A glutamate on a short helix marks this site, along with a nearby threonine and two consecutive prolines. The target is a subunit of a meta-cleavage enzyme from Pseudomonadota, and the binder is an antibody Fv.

Target: MARYEVDRLIQDMSKKEGLIGRVIDTPSDVFEEYGLTPPERTALLEGTPQALASIGVHPILQMHYLMYKNPEMATHVSIKDYSDMLKGGA

Starting design: VH: QVQLQESGPGLVKPSQTLSLTCSFSGFSLTESIVAVGWIRQPSGKGLEWLAHIDWRDKKYYNPSLKSRLTISKDTSKNQVSLKITSVTAADTAVYFCAHIFTDVLSLHYWGQGTLVTVSS VL: DIQMTQSTSSLSASVGDRVTITCRASQSINDELNWYQQKPGKAVKLLIYYADTLKSGVPSRFSGSGSGTDYTLTISSLQQEDFATYFCQQYEGSILTFGQGTKLEIK

Here is the predicted structure of the unmutated complex.
């Protein structure tokens, strides 16, 4: 299970205007504001399903984070599609 | 896809300056929380960190070698360079460059390395 | 200056074995420790960062543990491709220091 701070950031990215942009452009400031640990920050920067799983992020939140960082995914990704992506990305 | 490639002279005479260039792709050194660094390995020996330079242009040097090292970057060319002055046979090694995430100073992606031999 | 000691320079094991490689720091390093794998003629690979976090793409049979001065890399079921040299690395104060390496060989 990911720490609350990690889950809160990912959930807030859908709710707070401009936060997705800040995570992309100035991630260091955002990670500090959310109190993320060094390995959490690094895994979020790796930005892969396996990295997010390694810090305990639930698959649904992994999918949300990846869609926020890569808007092209938002048109094609479902829970089933995401599971298939993990197999191809392992 | 992150890739790094070292280039260097192959052979350098003692007392000369060794110049190395790391060319990379798949990331930019303008991205927050990243750096590029240099590590060397003499034949049959361990790994020795030399220097790294981050996206802010902050430079970090191995204290035992600091007086001989200069690291720099050219962000527009996606290149990082290292110079080592006054080389001796002890500087003969394979030289690697690597992508670093600075929060954990993990060398996430490495080049294949380039051999530099110091010989008269 | 922090020294990293891998007291075992060479270790023999068989495919399927559980293998543990250790690394000791000369002072407490607060989990600021990474693990690498090197095979002859190949680029070095990061396996684990911050003591126990698995890098993306690394098989789950690799795990890291430890705290303070004593850290371990564990391979739960050794595979043919895991025969390599393993290095630990600390980074206190933005100074990177590697252990001497542990060569894992076929028994």
């Amino acid at each position: 299970m990911a720490r609350y701070e990690v889950d809160r950031l990912i959930q807030d990215m859908s709710k707070k205007e401009g936060l997705i942009g800040r995570v992309i452009d100035t991630p260091s400031d955002v990670f500090e504001e959310y109190g993320l640990t060094p390995p959490e920050r690094t895994a979020l920067l790796e930005g892969t399903p396996q990295a997010l799983a390694s810090i305990g992020v639930h698959p649904i939140l992994q999918m949300h984070y990846l869609m926020y960082k890569n808007p092209e995914m938002a048109t094609h990704v479902s829970i089933k599609d995401y599971s298939d992506m993990l197999k191809g990305g392992a | 896809q992150v890739q790094l490639q070292e280039s260097g002279p192959g052979l350098v005479k003692p007392s000369q300056t060794l110049s190395l260039t790391c060319s990379f792709s798949g990331f930019s050194l303008t991205e927050s929380i990243v750096a590029v660094g240099w590590i060397r390995q003499p034949s049959g020996k361990g790994l020795e960190w030399l220097a790294h330079i981050d996206w802010r242009d902050k430079k970090y040097y191995n204290p035992s070698l600091k007086s001989r090292l200069t690291i720099s970057k050219d962000t527009s060319k996606n290149q990082v360079s290292l110079k080592i002055t006054s080389v001796t046979a002890a500087d003969t090694a394979v030289y690697f460059c690597a992508h670093i995430f600075t929060d954990v100073l993990s060398l996430h992606y490495w080049g294949q390395g380039t051999l530099v031999t110091v010989s008269s | 200056d922090i020294q990293m000691t891998q007291s075992t320079s060479s270790l023999s094991a068989s495919v399927g074995d559980r293998v543990t490689i250790t690394c000791r720091a000369s002072q407490s390093i607060n989990d600021e420790l990474n693990w690498y794998q090197q095979k002859p003629g190949k680029a070095v690979k990061l396996l684990i960062y911050y003591a126990d976090t698995l890098k993306s793409g690394v098989p789950s049979r690799f795990s890291g543990s430890g705290s303070g001065t004593d850290y371990t890399l564990t391979i739960s079921s050794l595979q043919q491709e895991d025969f390599a040299t393993y290095f630990c690395q600390q980074y206190e104060g933005s100074i990177l220091t590697f252990g001497q390496g542990t060569k894992l060989e076929i028994k």

All structures and binding outcomes here are computed, and none has been tested experimentally. Antibody residues are labelled HC (heavy chain) or LC (light chain) and numbered sequentially along each chain; unlabelled residues are the target's. Each mutant is compared with the parent, the best design so far.

Q: HC Val104 rests against Pro38, Pro39 and Thr42, while LC Leu54 grazes Ser54. Is HC Val104→Trp/LC Leu54→Tyr worth pursuing?

A: No, predicted binding is far worse, and no reliable pose emerges. Tryptophan may be too bulky here, though the two changes cannot be separated.

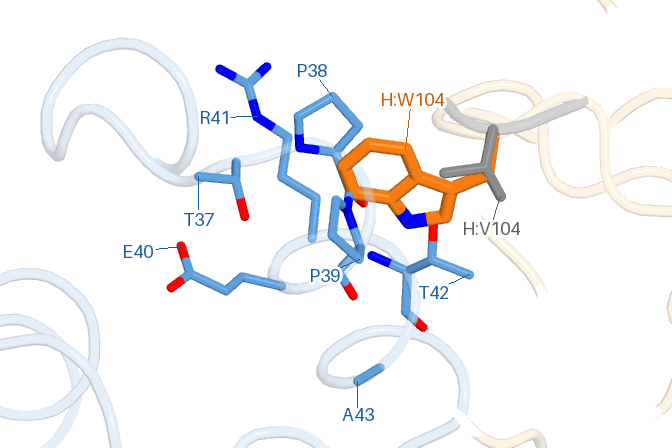
HC Val104→Trp overlaid on the parent's pose near Pro38, Pro39 and Thr42, with the old side chain gray, the new orange and target residues blue. These views use one predicted model apiece and draw its polar contacts as dashes; the text follows the consensus of the predictions, so the two can differ.

Q: LC Tyr49, a framework residue, contacts Pro39 and Thr42 and hydrogen-bonds to Glu46 and the Ala43 backbone. Would HC Val104→Lys/LC Tyr49→Trp be stronger or weaker?

A: Much weaker, by prediction, with no dependable placement. Burying a charge or enlarging the ring could each be responsible.

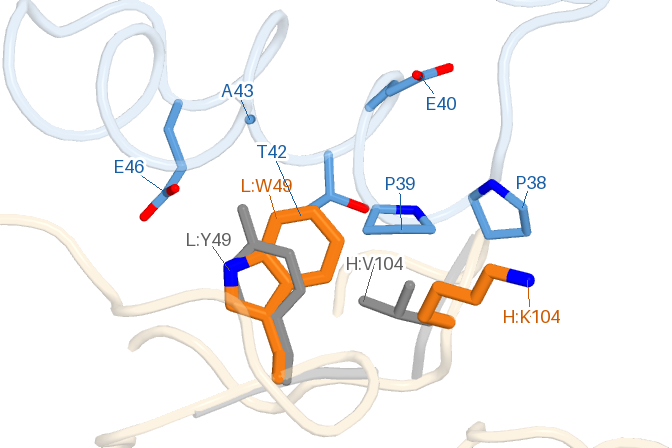
HC Val104→Lys/LC Tyr49→Trp overlaid on the parent's pose near Pro39, Thr42 and Glu46.

Q: In CDR-H1, HC Ile33 touches Ser28, Phe31 and Leu45. Is HC Ile33→Tyr predicted to improve on the parent?

A: No, it is a step backward. The pose becomes uncertain, perhaps because the ring needs more room than this patch offers.

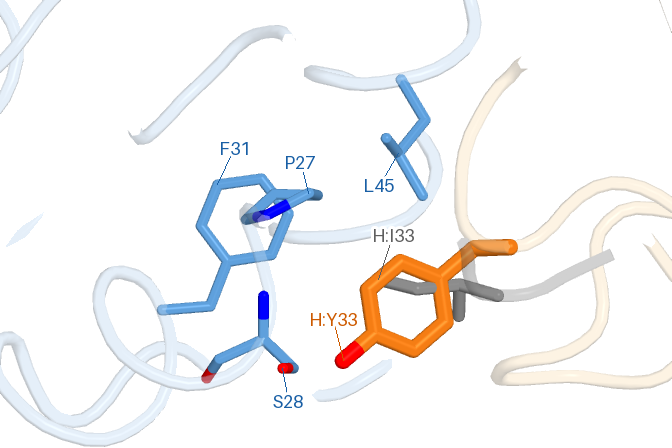
HC Ile33→Tyr beside Ser28, Phe31 and Leu45.

Q: In CDR-L2, LC Tyr50 lies against Pro38 and Pro39. Does LC Tyr50→Leu deserve pursuit?

A: No, computed binding falls sharply, and no convincing complex forms. Proline rings stack well on aromatic faces, which probably makes leucine a poor substitute.

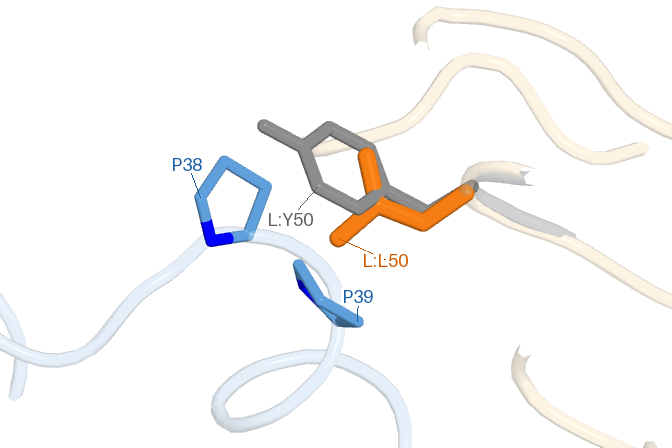
LC Tyr50→Leu overlaid on the parent's pose at Pro38 and Pro39.

Q: HC Asp103 contacts Pro38 and Arg41, and LC Lys55 brushes Glu46. Would HC Asp103→Ile/LC Lys55→Tyr make a stronger or weaker candidate?

A: Far weaker in the model, without a trustworthy pose. Each change removes a charge near an opposite one on the target, so lost electrostatic attraction is plausible.

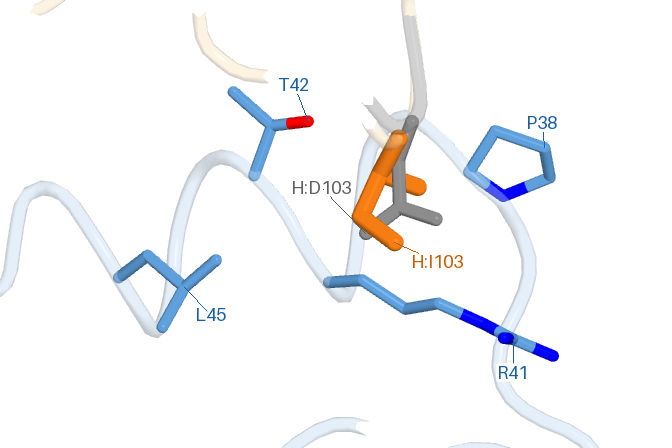
HC Asp103→Ile overlaid on the parent's pose near Pro38 and Arg41.

Q: LC Ser56 touches and hydrogen-bonds to Thr48, and makes a backbone hydrogen bond to Glu46. Should we expect LC Ser56→Gly to be an improvement?

A: Yes, an improvement is predicted, and this becomes the parent. The backbone bond survives, but the Thr48 contacts disappear, as does the bond from LC Tyr49 to Glu46. These losses do not explain a gain; glycine may let the loop settle more comfortably.

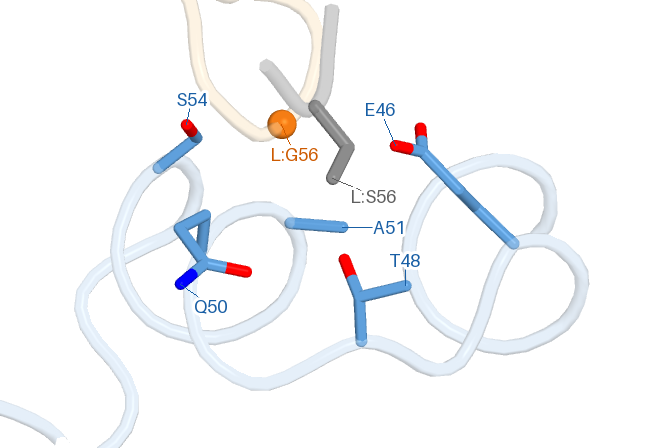
LC Ser56→Gly near Glu46, Thr48 and Gln50.

Q: LC Tyr49 still meets Pro39, Thr42 and Ala43, and LC Leu54 now makes a backbone hydrogen bond to Ser54. Is LC Tyr49→Gln/LC Leu54→Asn worth taking further?

A: No, it is expected to bind far worse, and its placement is unresolved. Losing the aromatic ring may be costly, but neither change is isolated.

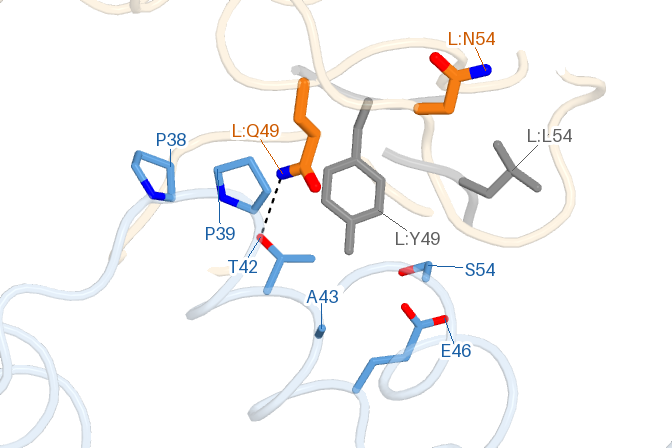
LC Tyr49→Gln/LC Leu54→Asn with Pro39, Thr42 and Ser54.

Q: HC Ile33 now leans on Ser28 and Leu45, while LC Ile95, in CDR-L3, has no lasting target contact. Would HC Ile33→Gly/LC Ile95→Arg bind more strongly or more weakly?

A: More strongly, the prediction suggests, and both changes are carried forward. HC Gly33 only skims Leu45 and LC Arg95 finds no consistent partner, but HC Ser32 gains a hydrogen bond to Ser28. Removing bulk may let CDR-H1 approach, although neither change can claim the credit alone.

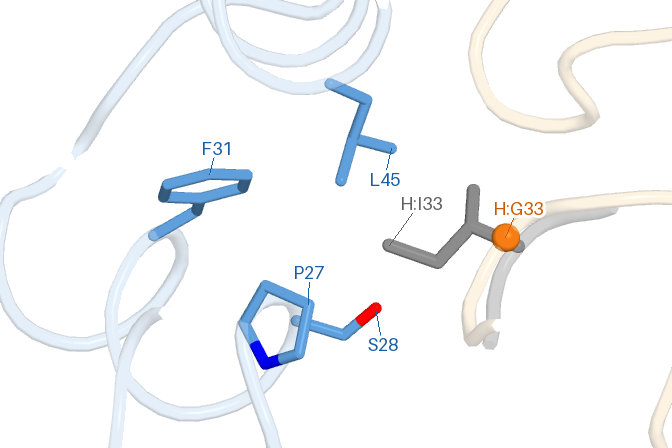
HC Ile33→Gly near Pro27, Ser28 and Leu45.

Q: In CDR-H3, HC Val104 sits against Pro38 and Thr42. Is HC Val104→Phe predicted to beat the parent?

A: No, it is a large step backward, with no credible pose. Together with the tryptophan and lysine mutants, this suggests a space too tight for large side chains.

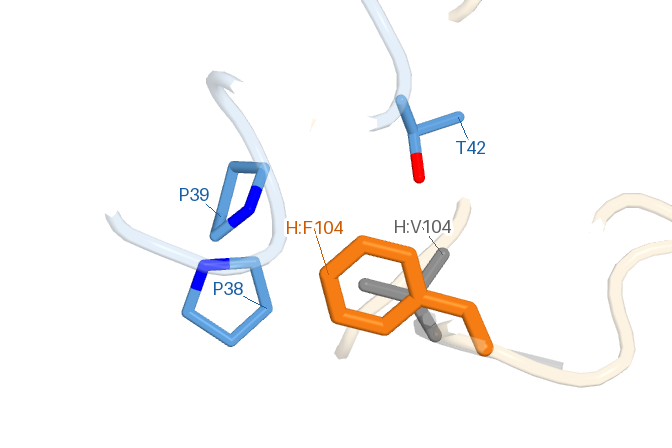
HC Val104→Phe beside Pro38, Pro39 and Thr42.

Q: LC Gly56 lightly touches Glu46, Gln50, Ala51 and Ser54. Is the reversion LC Gly56→Ser worth pursuing?

A: No, modelled binding is worse. Serine regains its hydrogen bond to Thr48, which apparently does not repay the cost of a side chain here.

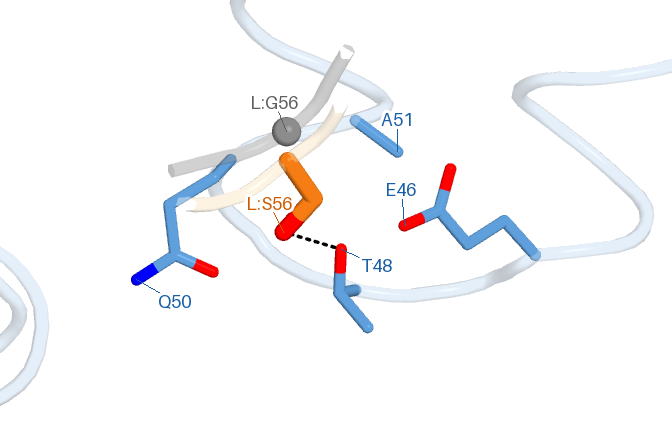
LC Gly56→Ser near Glu46 and Thr48.

Q: LC Tyr49 covers Pro39 and Thr42, and LC Gly56 keeps its glancing contacts. Would LC Tyr49→Phe/LC Gly56→Asn be stronger or weaker?

A: Much weaker, as computed, and the antibody cannot be placed reliably. The missing hydroxyl, the loss of glycine or both could be to blame.

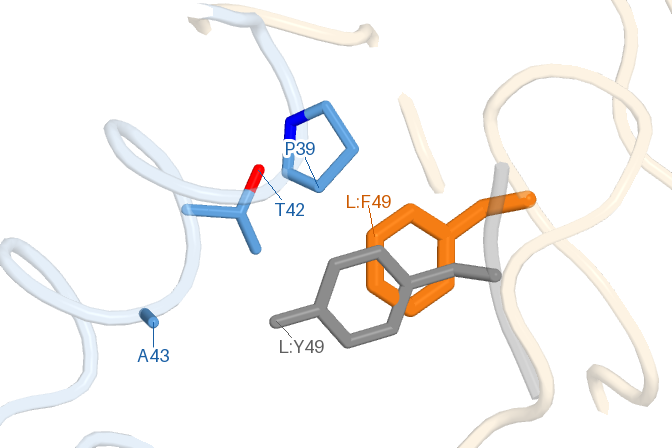
LC Tyr49→Phe with Pro39, Thr42 and Ala43.

Q: HC Ser32 contacts Pro27 and hydrogen-bonds to Ser28. Is HC Ser32→Gly expected to be an advance?

A: No, a setback is predicted. Glycine merely brushes Pro27, Ser28 and Leu45, suggesting that serine's small polar side chain helps secure this edge.

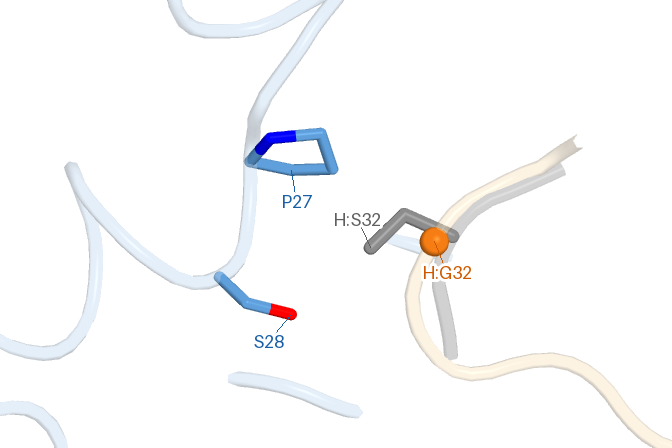
HC Ser32→Gly beside Pro27 and Ser28.

Q: In CDR-H3, HC Phe101 lies across Thr42, Leu45 and Glu46. Is HC Phe101→Met worth keeping?

A: No, predicted binding is far worse. Methionine reaches the same residues and LC Tyr49 regains its bond to Glu46, but LC Tyr50 loses Pro38 and LC Thr53 loses Pro39. The rigid ring may help position both chains on the helix.

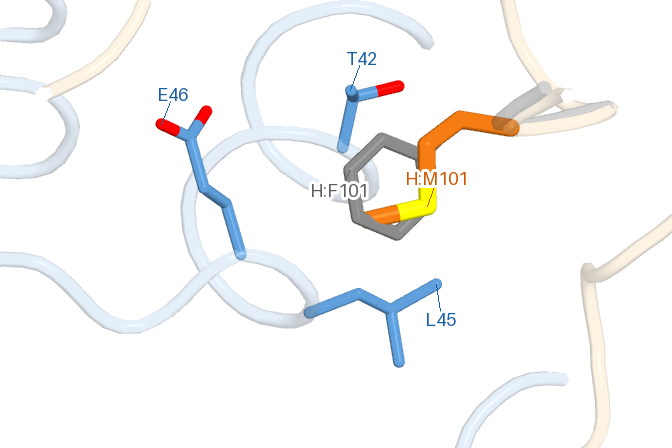
HC Phe101→Met against Thr42, Leu45 and Glu46.

Q: With HC Phe101 on that helix face and LC Tyr50 on the proline pair, would HC Phe101→Pro/LC Tyr50→Arg strengthen or weaken binding?

A: It is predicted to weaken it greatly, leaving no settled pose. Both aromatic faces are gone, and proline may also distort CDR-H3.

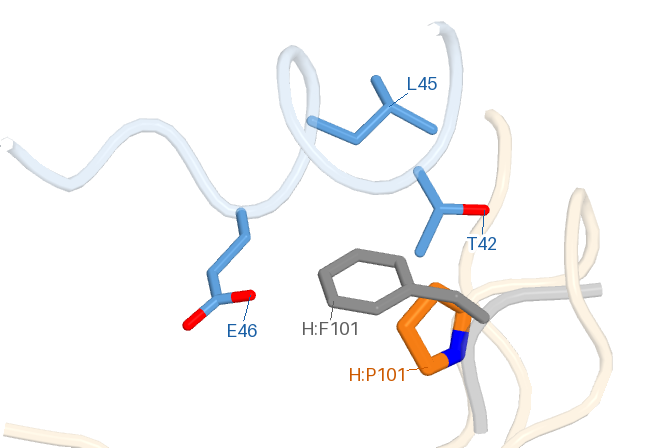
HC Phe101→Pro overlaid on the parent's pose near Thr42, Leu45 and Glu46.

Q: HC His108 touches and hydrogen-bonds to Glu46, which LC Gly56 grazes. Is HC His108→Phe/LC Gly56→Ser a predicted improvement?

A: No, it falls far behind. HC Phe108 contacts Thr42 and Glu46 without the hydrogen bond. LC Ser56 bonds to Thr48, and LC Leu54 loses its backbone bond to Ser54. The serine alone costs less, so depriving the glutamate of a polar partner probably adds to the damage.

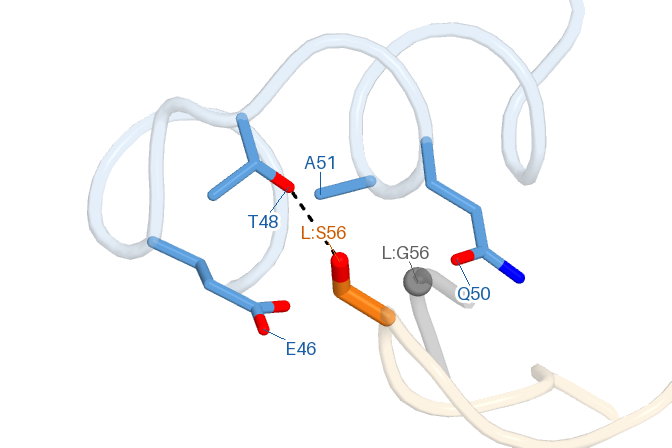
LC Gly56→Ser with Glu46, Thr48 and Ala51.

Q: HC Val104 remains in contact with Pro38 and Thr42. Does HC Val104→Thr merit pursuit?

A: Yes, it is predicted to bind better and becomes the parent. Threonine keeps the Pro38 contact and hydrogen-bonds to Thr42. It likely succeeds by adding a hydroxyl while preserving valine's compact, branched shape.

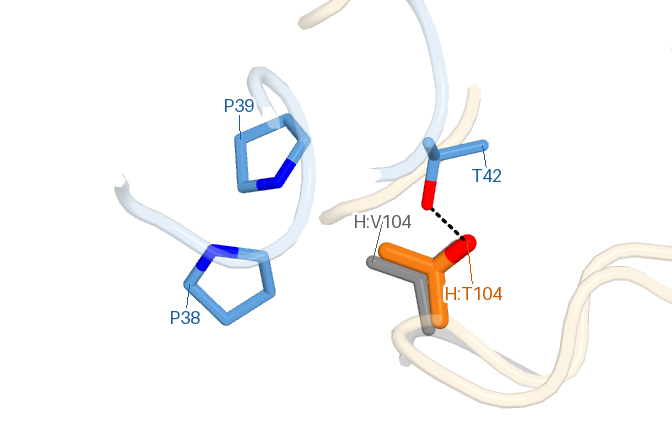
HC Val104→Thr beside Pro38, Pro39 and Thr42.

Q: LC Gly56 now skims Gln50, Ala51 and Ser54. In this parent, would LC Gly56→Ser be stronger or weaker?

A: Weaker, the model suggests. Serine hydrogen-bonds to Thr48 and Gln50 and rests against Gln50 and Ala51. The richer contacts do not explain the loss, which may again reflect glycine's backbone freedom.

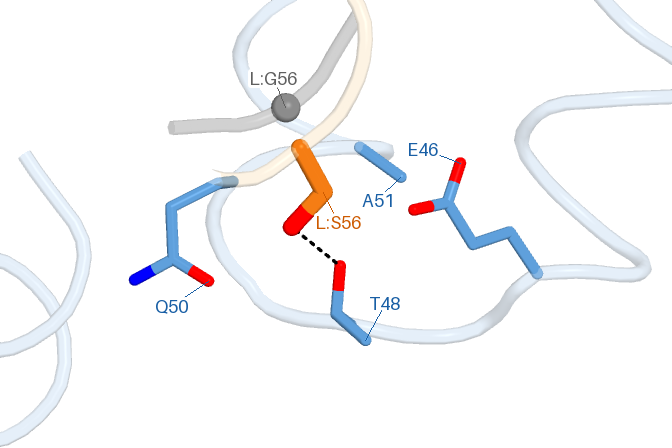
LC Gly56→Ser near Thr48, Gln50 and Ala51.

The best design carries HC Ile33→Gly/HC Val104→Thr/LC Ser56→Gly/LC Ile95→Arg. It is predicted to bind far better than the starting design, with a confidently modelled interface.

Final design: VH: QVQLQESGPGLVKPSQTLSLTCSFSGFSLTESGVAVGWIRQPSGKGLEWLAHIDWRDKKYYNPSLKSRLTISKDTSKNQVSLKITSVTAADTAVYFCAHIFTDTLSLHYWGQGTLVTVSS VL: DIQMTQSTSSLSASVGDRVTITCRASQSINDELNWYQQKPGKAVKLLIYYADTLKGGVPSRFSGSGSGTDYTLTISSLQQEDFATYFCQQYEGSRLTFGQGTKLEIK

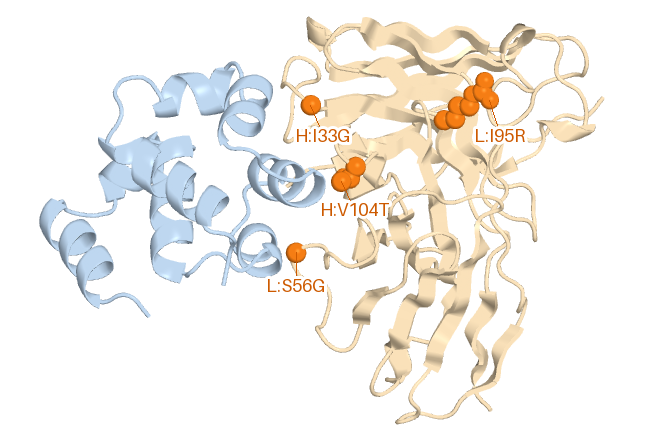
The final complex, with the target pale blue, the antibody pale orange and side chains that differ from the start as orange spheres.

The predictions favor aromatic rings along the helix from Pro38 to Glu46: HC Phe101 across Thr42, Leu45 and Glu46, LC Tyr50 on the prolines, and probably LC Tyr49, which is never changed alone. They also favor well-placed polar groups: HC Thr104 bonding to Thr42, HC Ser32 beside Pro27 and, less certainly, HC Asp103 against Arg41. Glu46 appears to want hydrogen-bond donors, supplied in the final model by HC His108 and HC Tyr109.

At the edges, the models prefer glycine at LC 56, and glycine at HC 33 at least when paired with LC Arg95. They argue against large side chains at HC 104, tyrosine at HC 33, replacing the central aromatics, and giving up LC Gly56 merely to gain a hydrogen bond.